# Reshaping a minibinder against acyl carrier protein

The target is a bacterial acyl carrier protein: MADDIERKVIDLIARKKKLDPASVTLDSTFERLGVDSLDAADLLFTFEDDFGIVVPDEVATSMRSVGQVVDGLRRLLSTRAEAD

The starting design is a 94-residue minibinder: SEIEEEVRKLEDLVRRLFRQFLGVDVDDDNVEELIRREFLSRRDLPRARAAKRRFRVLAFLARQIPGVSARLIRILERIVAVLDEVERELERDQ

Predicted structure:
Amino acid sequence: MADDIERKVIDLIARKKKLDPASVTLDSTFERLGVDSLDAADLLFTFEDDFGIVVPDEVATSMRSVGQVVDGLRRLLSTRAEAD
Amino acid sequence: SEIEEEVRKLEDLVRRLFRQFLGVDVDDDNVEELIRREFLSRRDLPRARAAKRRFRVLAFLARQIPGVSARLIRILERIVAVLDEVERELERDQ
């Protein structure tokens, strides 16, 4: 399950930015990957749709790296499972 | 050129959201009626909330990008305002 989230995040970012997925790692920052604010909004909406979650604005604004996205999605999915 | 690319990305996202939530391309003549018909007739409060949140993000970003037309910004803000009204109406009925 955790590997599914990480793989999905990496693949979505690589596809959106037309990067080799092997070049996208958990340490990659949005700045290094060339992800601007519109790219970030697009990715956010896609993650919400794909994972069936809502990402609070406060959490979204704190995500600046692939690893932070993966960690944030894991926490939100864990919280959703408990509430449901 | 980078500004032109940002404008294009914004316009693409707007079109995608409009298609996602309303099933049609953007048309500023009837956007309020379209929103009310789509969301009030289906009585889908969670979907109305999701749409409002996403259009609000785009309206905010549009104000930050030089070259985005005032007309597009006004359309996005009107969409947010109408969705806010719809959300409030659905909340009273729930």

The site is a mostly helical surface where the target's hydrophobic Leu38 and Phe45 lie among its acidic Asp36, Asp39, Asp42, Glu48, Asp49 and Asp57. The binder faces it with helices 1 and 3.

None of these binders has been made or tested, so every structure and outcome here is computed. Each trial adds replacements to the incumbent, the best design so far, and is compared with it. Target residues are always marked as such; all others are the binder's.

## Trial 1: E6R+L13M+R53V

The predicted effect of E6R+L13M+R53V is that binding gets much weaker. In helix 1, Arg6 gains a salt bridge to target Asp36, and Met13 extends its packing to target Ala41 and Phe45. In helix 3, however, Val53 loses arginine's bridges to target Glu48 and Asp57 and its hydrogen bond to the backbone of target Val55. The binder shifts, and those losses may outweigh the gains.

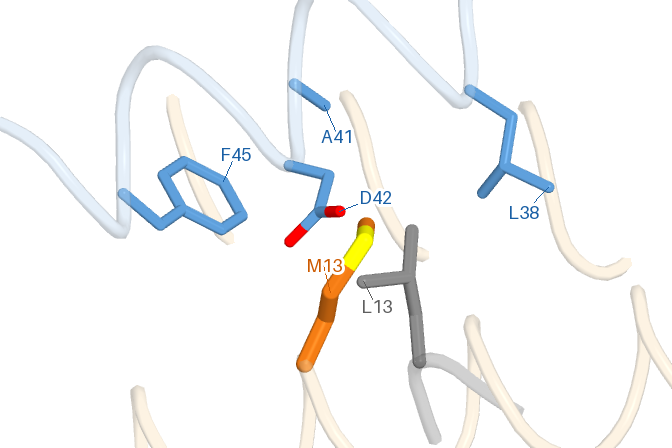
L13M beside target Leu38, Ala41, Asp42 and Phe45, with the old side chain gray, the new one orange and target residues blue. Here and below, any dashes link polar atoms that lie close in one sampled model; only those that persist from model to model count as bonds in the text.

## Trial 2: E6K+R54L

Computationally, E6K+R54L binds far less well than the incumbent, and the model cannot place it reliably. The original Arg54, in helix 3, bridges to target Glu48 and Asp49, lies against target Phe45 and hydrogen-bonds to that residue's backbone. Leucine could supply only the packing, a plausible reason for the drop.

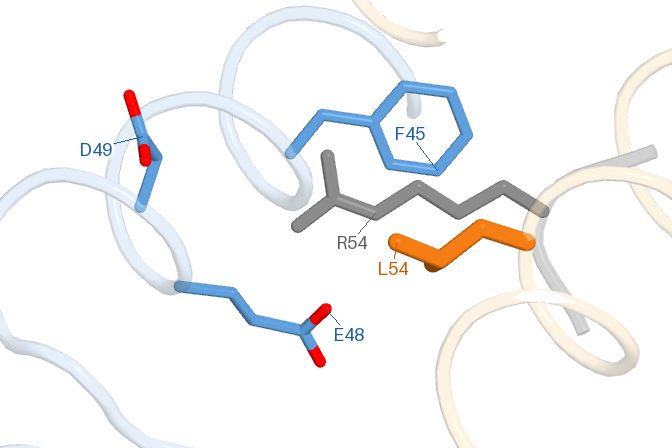
R54L with target Phe45, Glu48 and Asp49.

## Trial 3: K9Y+L10Y+L13I

With K9Y+L10Y+L13I, all in helix 1, the predicted grip neither tightens nor loosens. Tyr9 trades lysine's salt bridges to target Asp36 and Asp39 for hydrogen bonds to target Lys16 and Asp39, and removes a positive charge near target Lys17. Tyr10 still meets target Leu38, while Ile13 adds contact with target Phe45. Gains and losses may cancel, and the starting design stays.

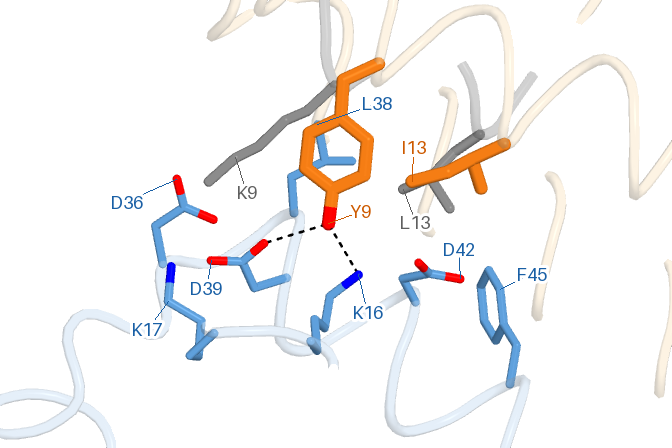
K9Y and L13I with target residues including Lys16, Asp36, Asp39 and Phe45.

## Trial 4: E6R+A59R

E6R+A59R is expected to strengthen binding, and it becomes the incumbent. Glu6 sits near target Asp36, acid against acid, whereas Arg6 only grazes that region, so relief of repulsion is a reasonable explanation. Leu58 also comes to rest on target Phe45. Position 59, in helix 3, has no lasting target contact before or after, but its contribution cannot be separated out.

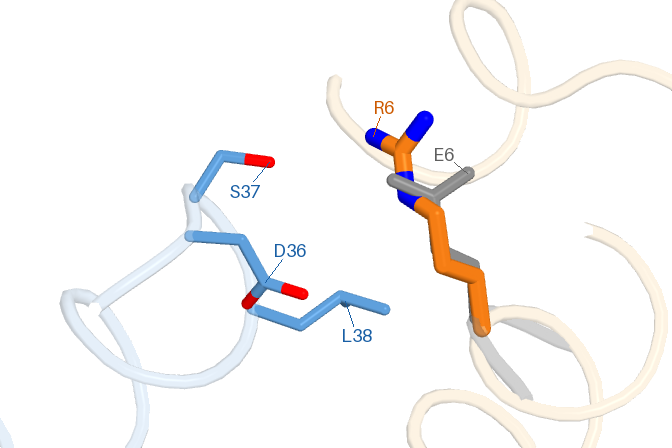
E6R with target Asp36, Ser37 and Leu38.

## Trial 5: R54M+L61M

In the model, R54M+L61M binds much less favorably, with no dependable placement. Methionine is long like arginine but has no charge to offer target Glu48 and Asp49. Changing Leu61, which covers target Ser37 and Leu38 from helix 3, may add to the cost.

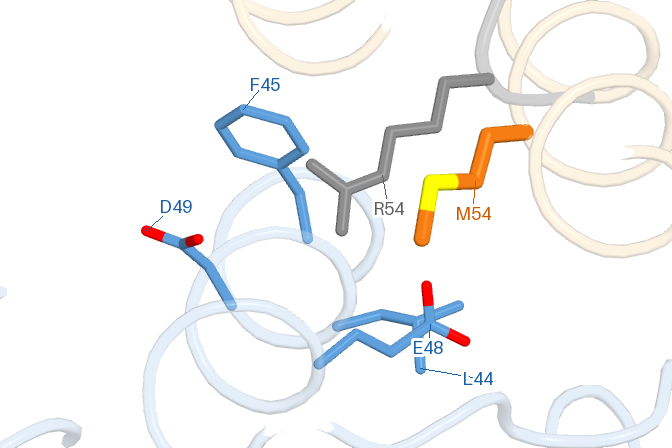
R54M with target Leu44, Phe45, Glu48 and Asp49.

## Trial 6: L10I+R53Y

The modelled grip of L10I+R53Y loosens sharply. Ile10 preserves the contact with target Leu38. Tyr53 leans on target Asp57 but gives up arginine's salt bridges and backbone hydrogen bond, suggesting that bulk cannot stand in for charge here. Lys9 and Gln20 also lose their links to target Asp36 and Asp49, respectively.

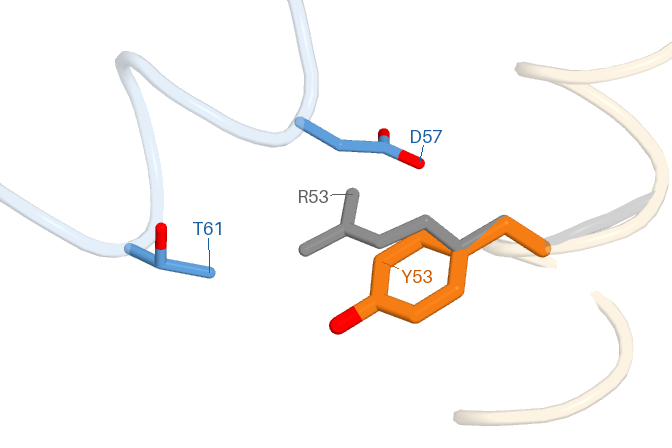
R53Y with target Asp57 and Thr61, the old binder superimposed on the new pose.

## Trial 7: R6F+R54Q

R6F+R54Q is expected to make binding much weaker. Phe6 settles against target Asp36 and Leu38. Gln54 keeps contact with target Phe45 and hydrogen-bonds to target Glu48, but the salt bridges at this position disappear. Both replacements remove positive charge facing an acidic surface, which may explain the decline.

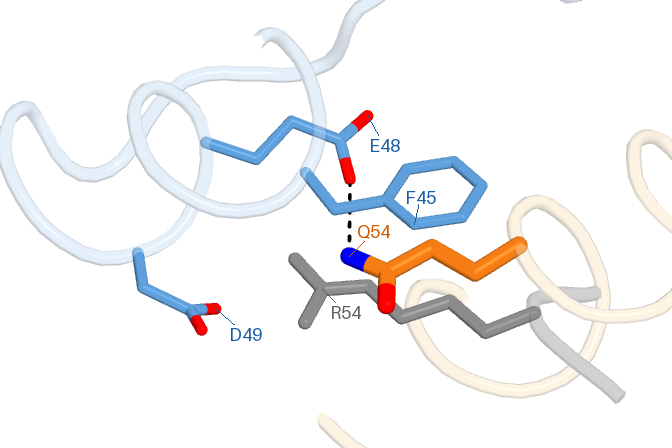
R54Q with target Phe45, Glu48 and Asp49.

## Trial 8: Q20Y+R54Q

The computed binding of Q20Y+R54Q falls far below the incumbent's. No trustworthy complex emerges, so the new contacts are unknown. Gln20, in helix 1, and Arg54 both engage target Asp49, and replacing them together may leave that acid without a partner.

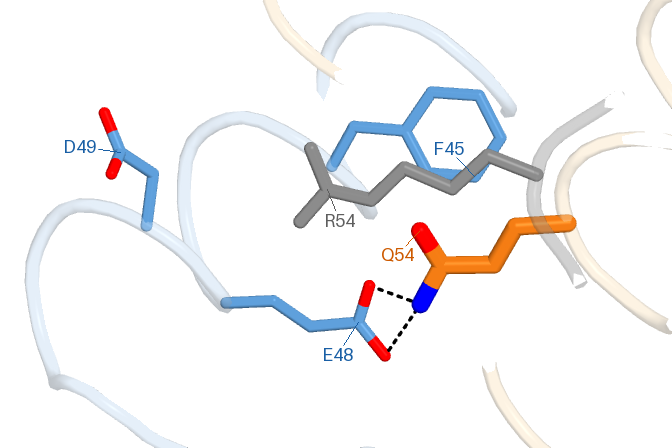
R54Q beside target Phe45, Glu48 and Asp49.

## Trial 9: L17Y+R53V+L58F

With L17Y+R53V+L58F, the predicted hold slackens greatly. Tyr17, in helix 1, takes over leucine's contact with target Phe45, but Phe58, in helix 3, fails to do the same. Val53 merely brushes target Asp57, without arginine's polar bonds. Lost packing and lost charge pairing could both contribute.

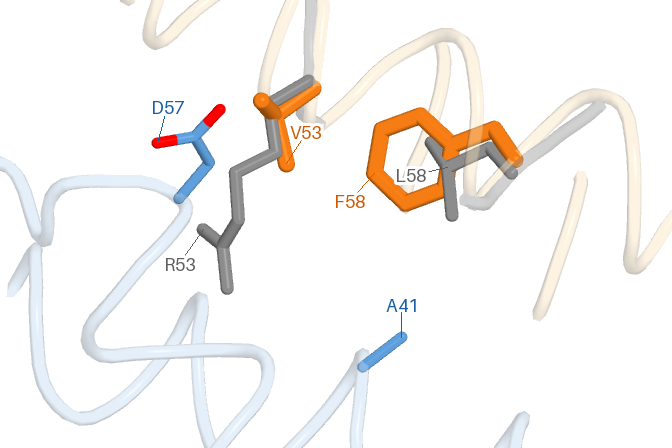
R53V and L58F with target Ala41 and Asp57, the old binder superimposed on the new pose.

## Trial 10: K9L+L58N

K9L+L58N is predicted to make binding far weaker, and the variant's position on the target is uncertain. Leucine cannot reproduce Lys9's salt bridges to target Asp36 and Asp39, while polar asparagine is presumably a poorer partner than Leu58 for target Phe45.

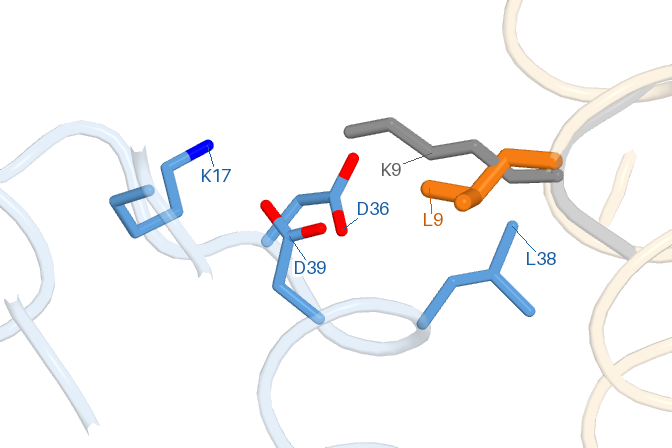
K9L with target Lys17, Asp36, Leu38 and Asp39, the variant superimposed on the earlier design's pose.

## Trial 11: L13N+R54V

Computationally, L13N+R54V compares very unfavorably with the incumbent and finds no convincing fit. Short, neutral valine cannot form Arg54's salt bridges. Asparagine also replaces the leucine lying against target Asp42, so the damage may be shared.

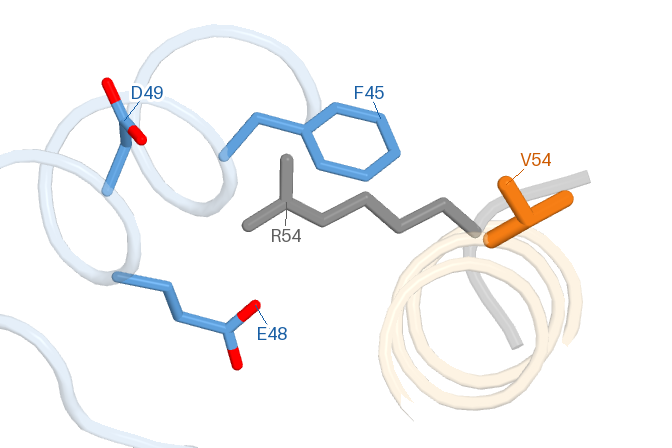
R54V with target Phe45, Glu48 and Asp49.

## Trial 12: R54A+I65V

The grip of R54A+I65V is predicted to loosen severely. Ala54 still touches target Phe45 but makes none of arginine's polar bonds, which suggests that packing alone is insufficient. In a binder loop, the shorter Val65 scarcely reaches target Leu38, where Ile65 fits against it.

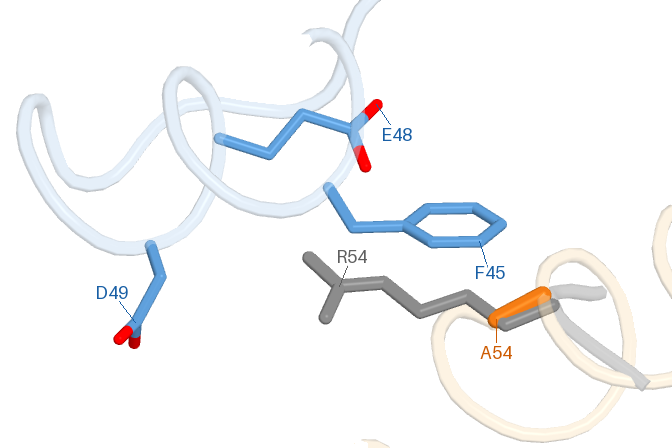
R54A with target Phe45, Glu48 and Asp49.

## Trial 13: L17T+A50L+V57T

L17T+A50L+V57T is expected to make binding stronger, and all three replacements join the incumbent. Packing rearranges around target Phe45: Thr17 largely withdraws, Thr57 in helix 3 keeps the contact of the similarly shaped valine, and Leu13 now reaches the ring. Leu50, also in helix 3, just grazes target Glu48, where alanine has no steady contact. These small changes do not clearly explain the gain.

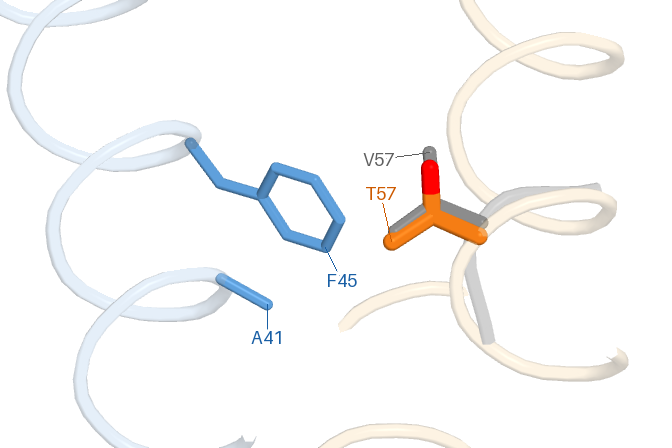
V57T with target Ala41 and Phe45.

## Trial 14: Q20R+Q64E

In the model, Q20R+Q64E binds comparably to the incumbent and is not kept. Arg20 turns glutamine's hydrogen bond with target Asp49 into a salt bridge, while position 64, in helix 3, makes no steady contact. Perhaps the neutral hydrogen bond already serves well enough.

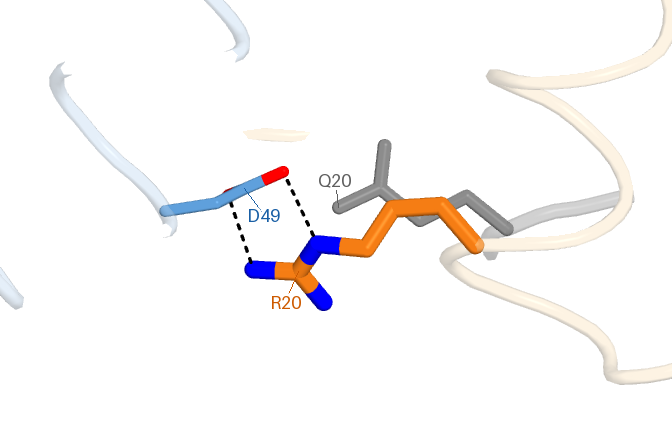
Q20R with target Asp49.

## Trial 15: Q20R+D84E

With Q20R+D84E, the predicted grip is about the same, so the incumbent stays. Arg20 again pairs with target Asp49. Glu84 conserves the charge at a helix 4 position that does not engage the target.

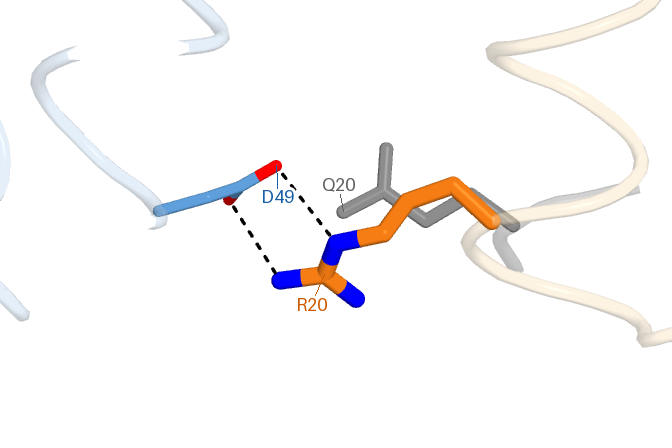
Q20R beside target Asp49.

## Trial 16: Q20R+I35L+D93R

Q20R+I35L+D93R is expected to make binding neither stronger nor weaker, and it is not carried forward. The bridge to target Asp49 returns, while Leu35 in helix 2 and Arg93 in helix 4 stay off the interface. The same result with different companions suggests that Q20R itself is roughly neutral.

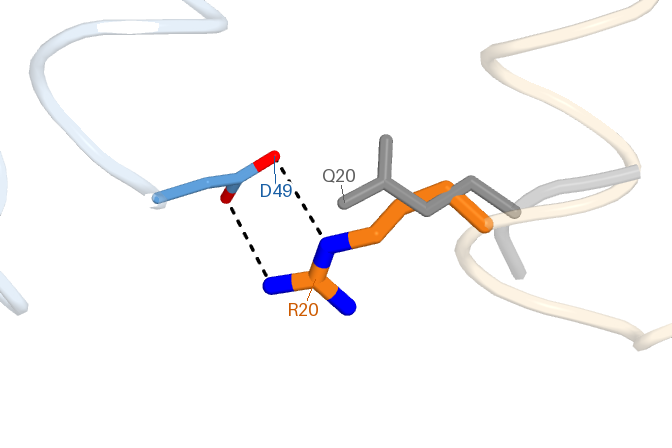
Q20R shown with target Asp49.

## Trial 17: L10Y+Q20A

The binder carrying L10Y+Q20A is computed to bind less well. Tyr10 maintains contact with target Leu38, but Ala20 cannot hydrogen-bond to target Asp49, and Leu58 slips off target Phe45. Tyr10 also appears in the neutral trial 3, so suspicion falls on Ala20, though neither replacement is tested alone.

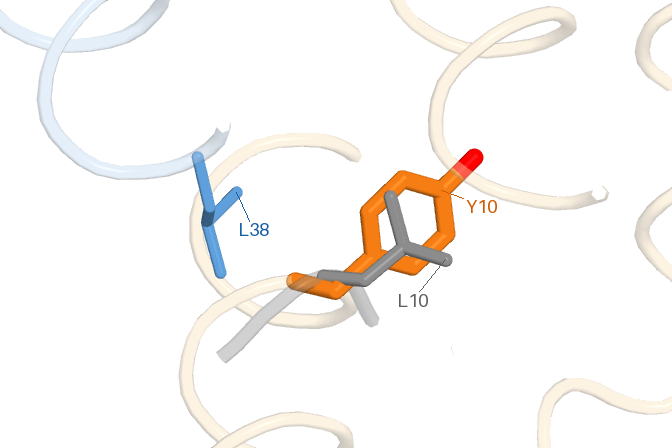
L10Y with target Leu38.

## Trial 18: T17Q+R54N+L58T

The modelled grip of T17Q+R54N+L58T loosens greatly. Gln17 gains packing against target Phe45 as Thr58 mostly surrenders it. Asn54 touches the same ring but loses the bridges to target Glu48 and Asp49, again pointing to a need for arginine's charge and reach.

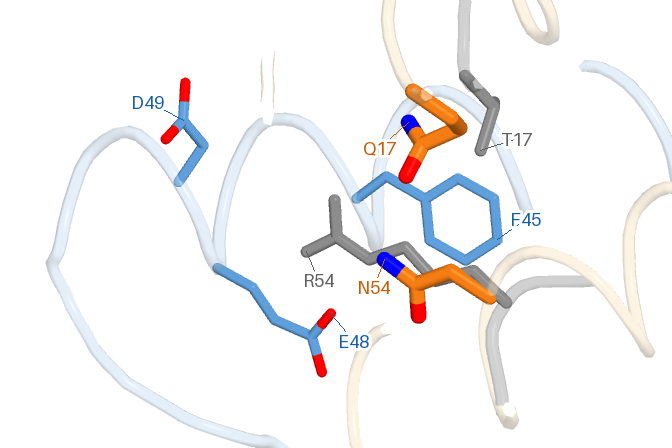
R54N and T17Q with target Phe45, Glu48 and Asp49.

## The resulting design

The best design by predicted binding comes from trial 13 and carries E6R+L17T+A50L+V57T+A59R: SEIEERVRKLEDLVRRTFRQFLGVDVDDDNVEELIRREFLSRRDLPRARLAKRRFRTLRFLARQIPGVSARLIRILERIVAVLDEVERELERDQ

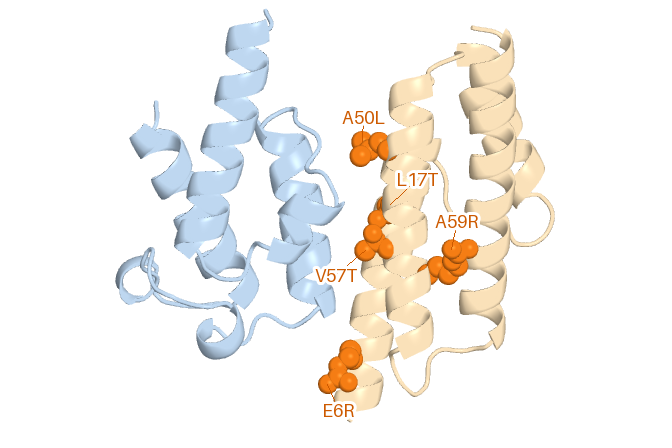
The final complex, with the target pale blue, the binder pale orange and side chains that differ from the start as orange spheres.

## What this target wants

Above all, the predictions favor arginine at binder positions 53 and 54, where it can reach target Glu48, Asp49 and Asp57 and hydrogen-bond to the target's backbone. Every variant lacking either arginine fares far worse, although each carries other replacements too.

Along helix 1, the favored design matches Lys9 to target Asp36 and Asp39, and Arg16 to target Asp42, though Tyr9 is tolerated in one combination. Position 6 appears to prefer arginine to glutamate. Position 20 seems to need a hydrogen-bond donor for target Asp49, with glutamine and arginine doing about equally well.

The hydrophobic spots are covered by modest side chains: Leu10, Leu61 and Ile65 on target Leu38, and Leu13, Thr57 and Leu58 on target Phe45. The predictions favor keeping that cover, avoiding an acid beside target Asp36, and never trading the salt bridges of Arg53 or Arg54 for packing alone.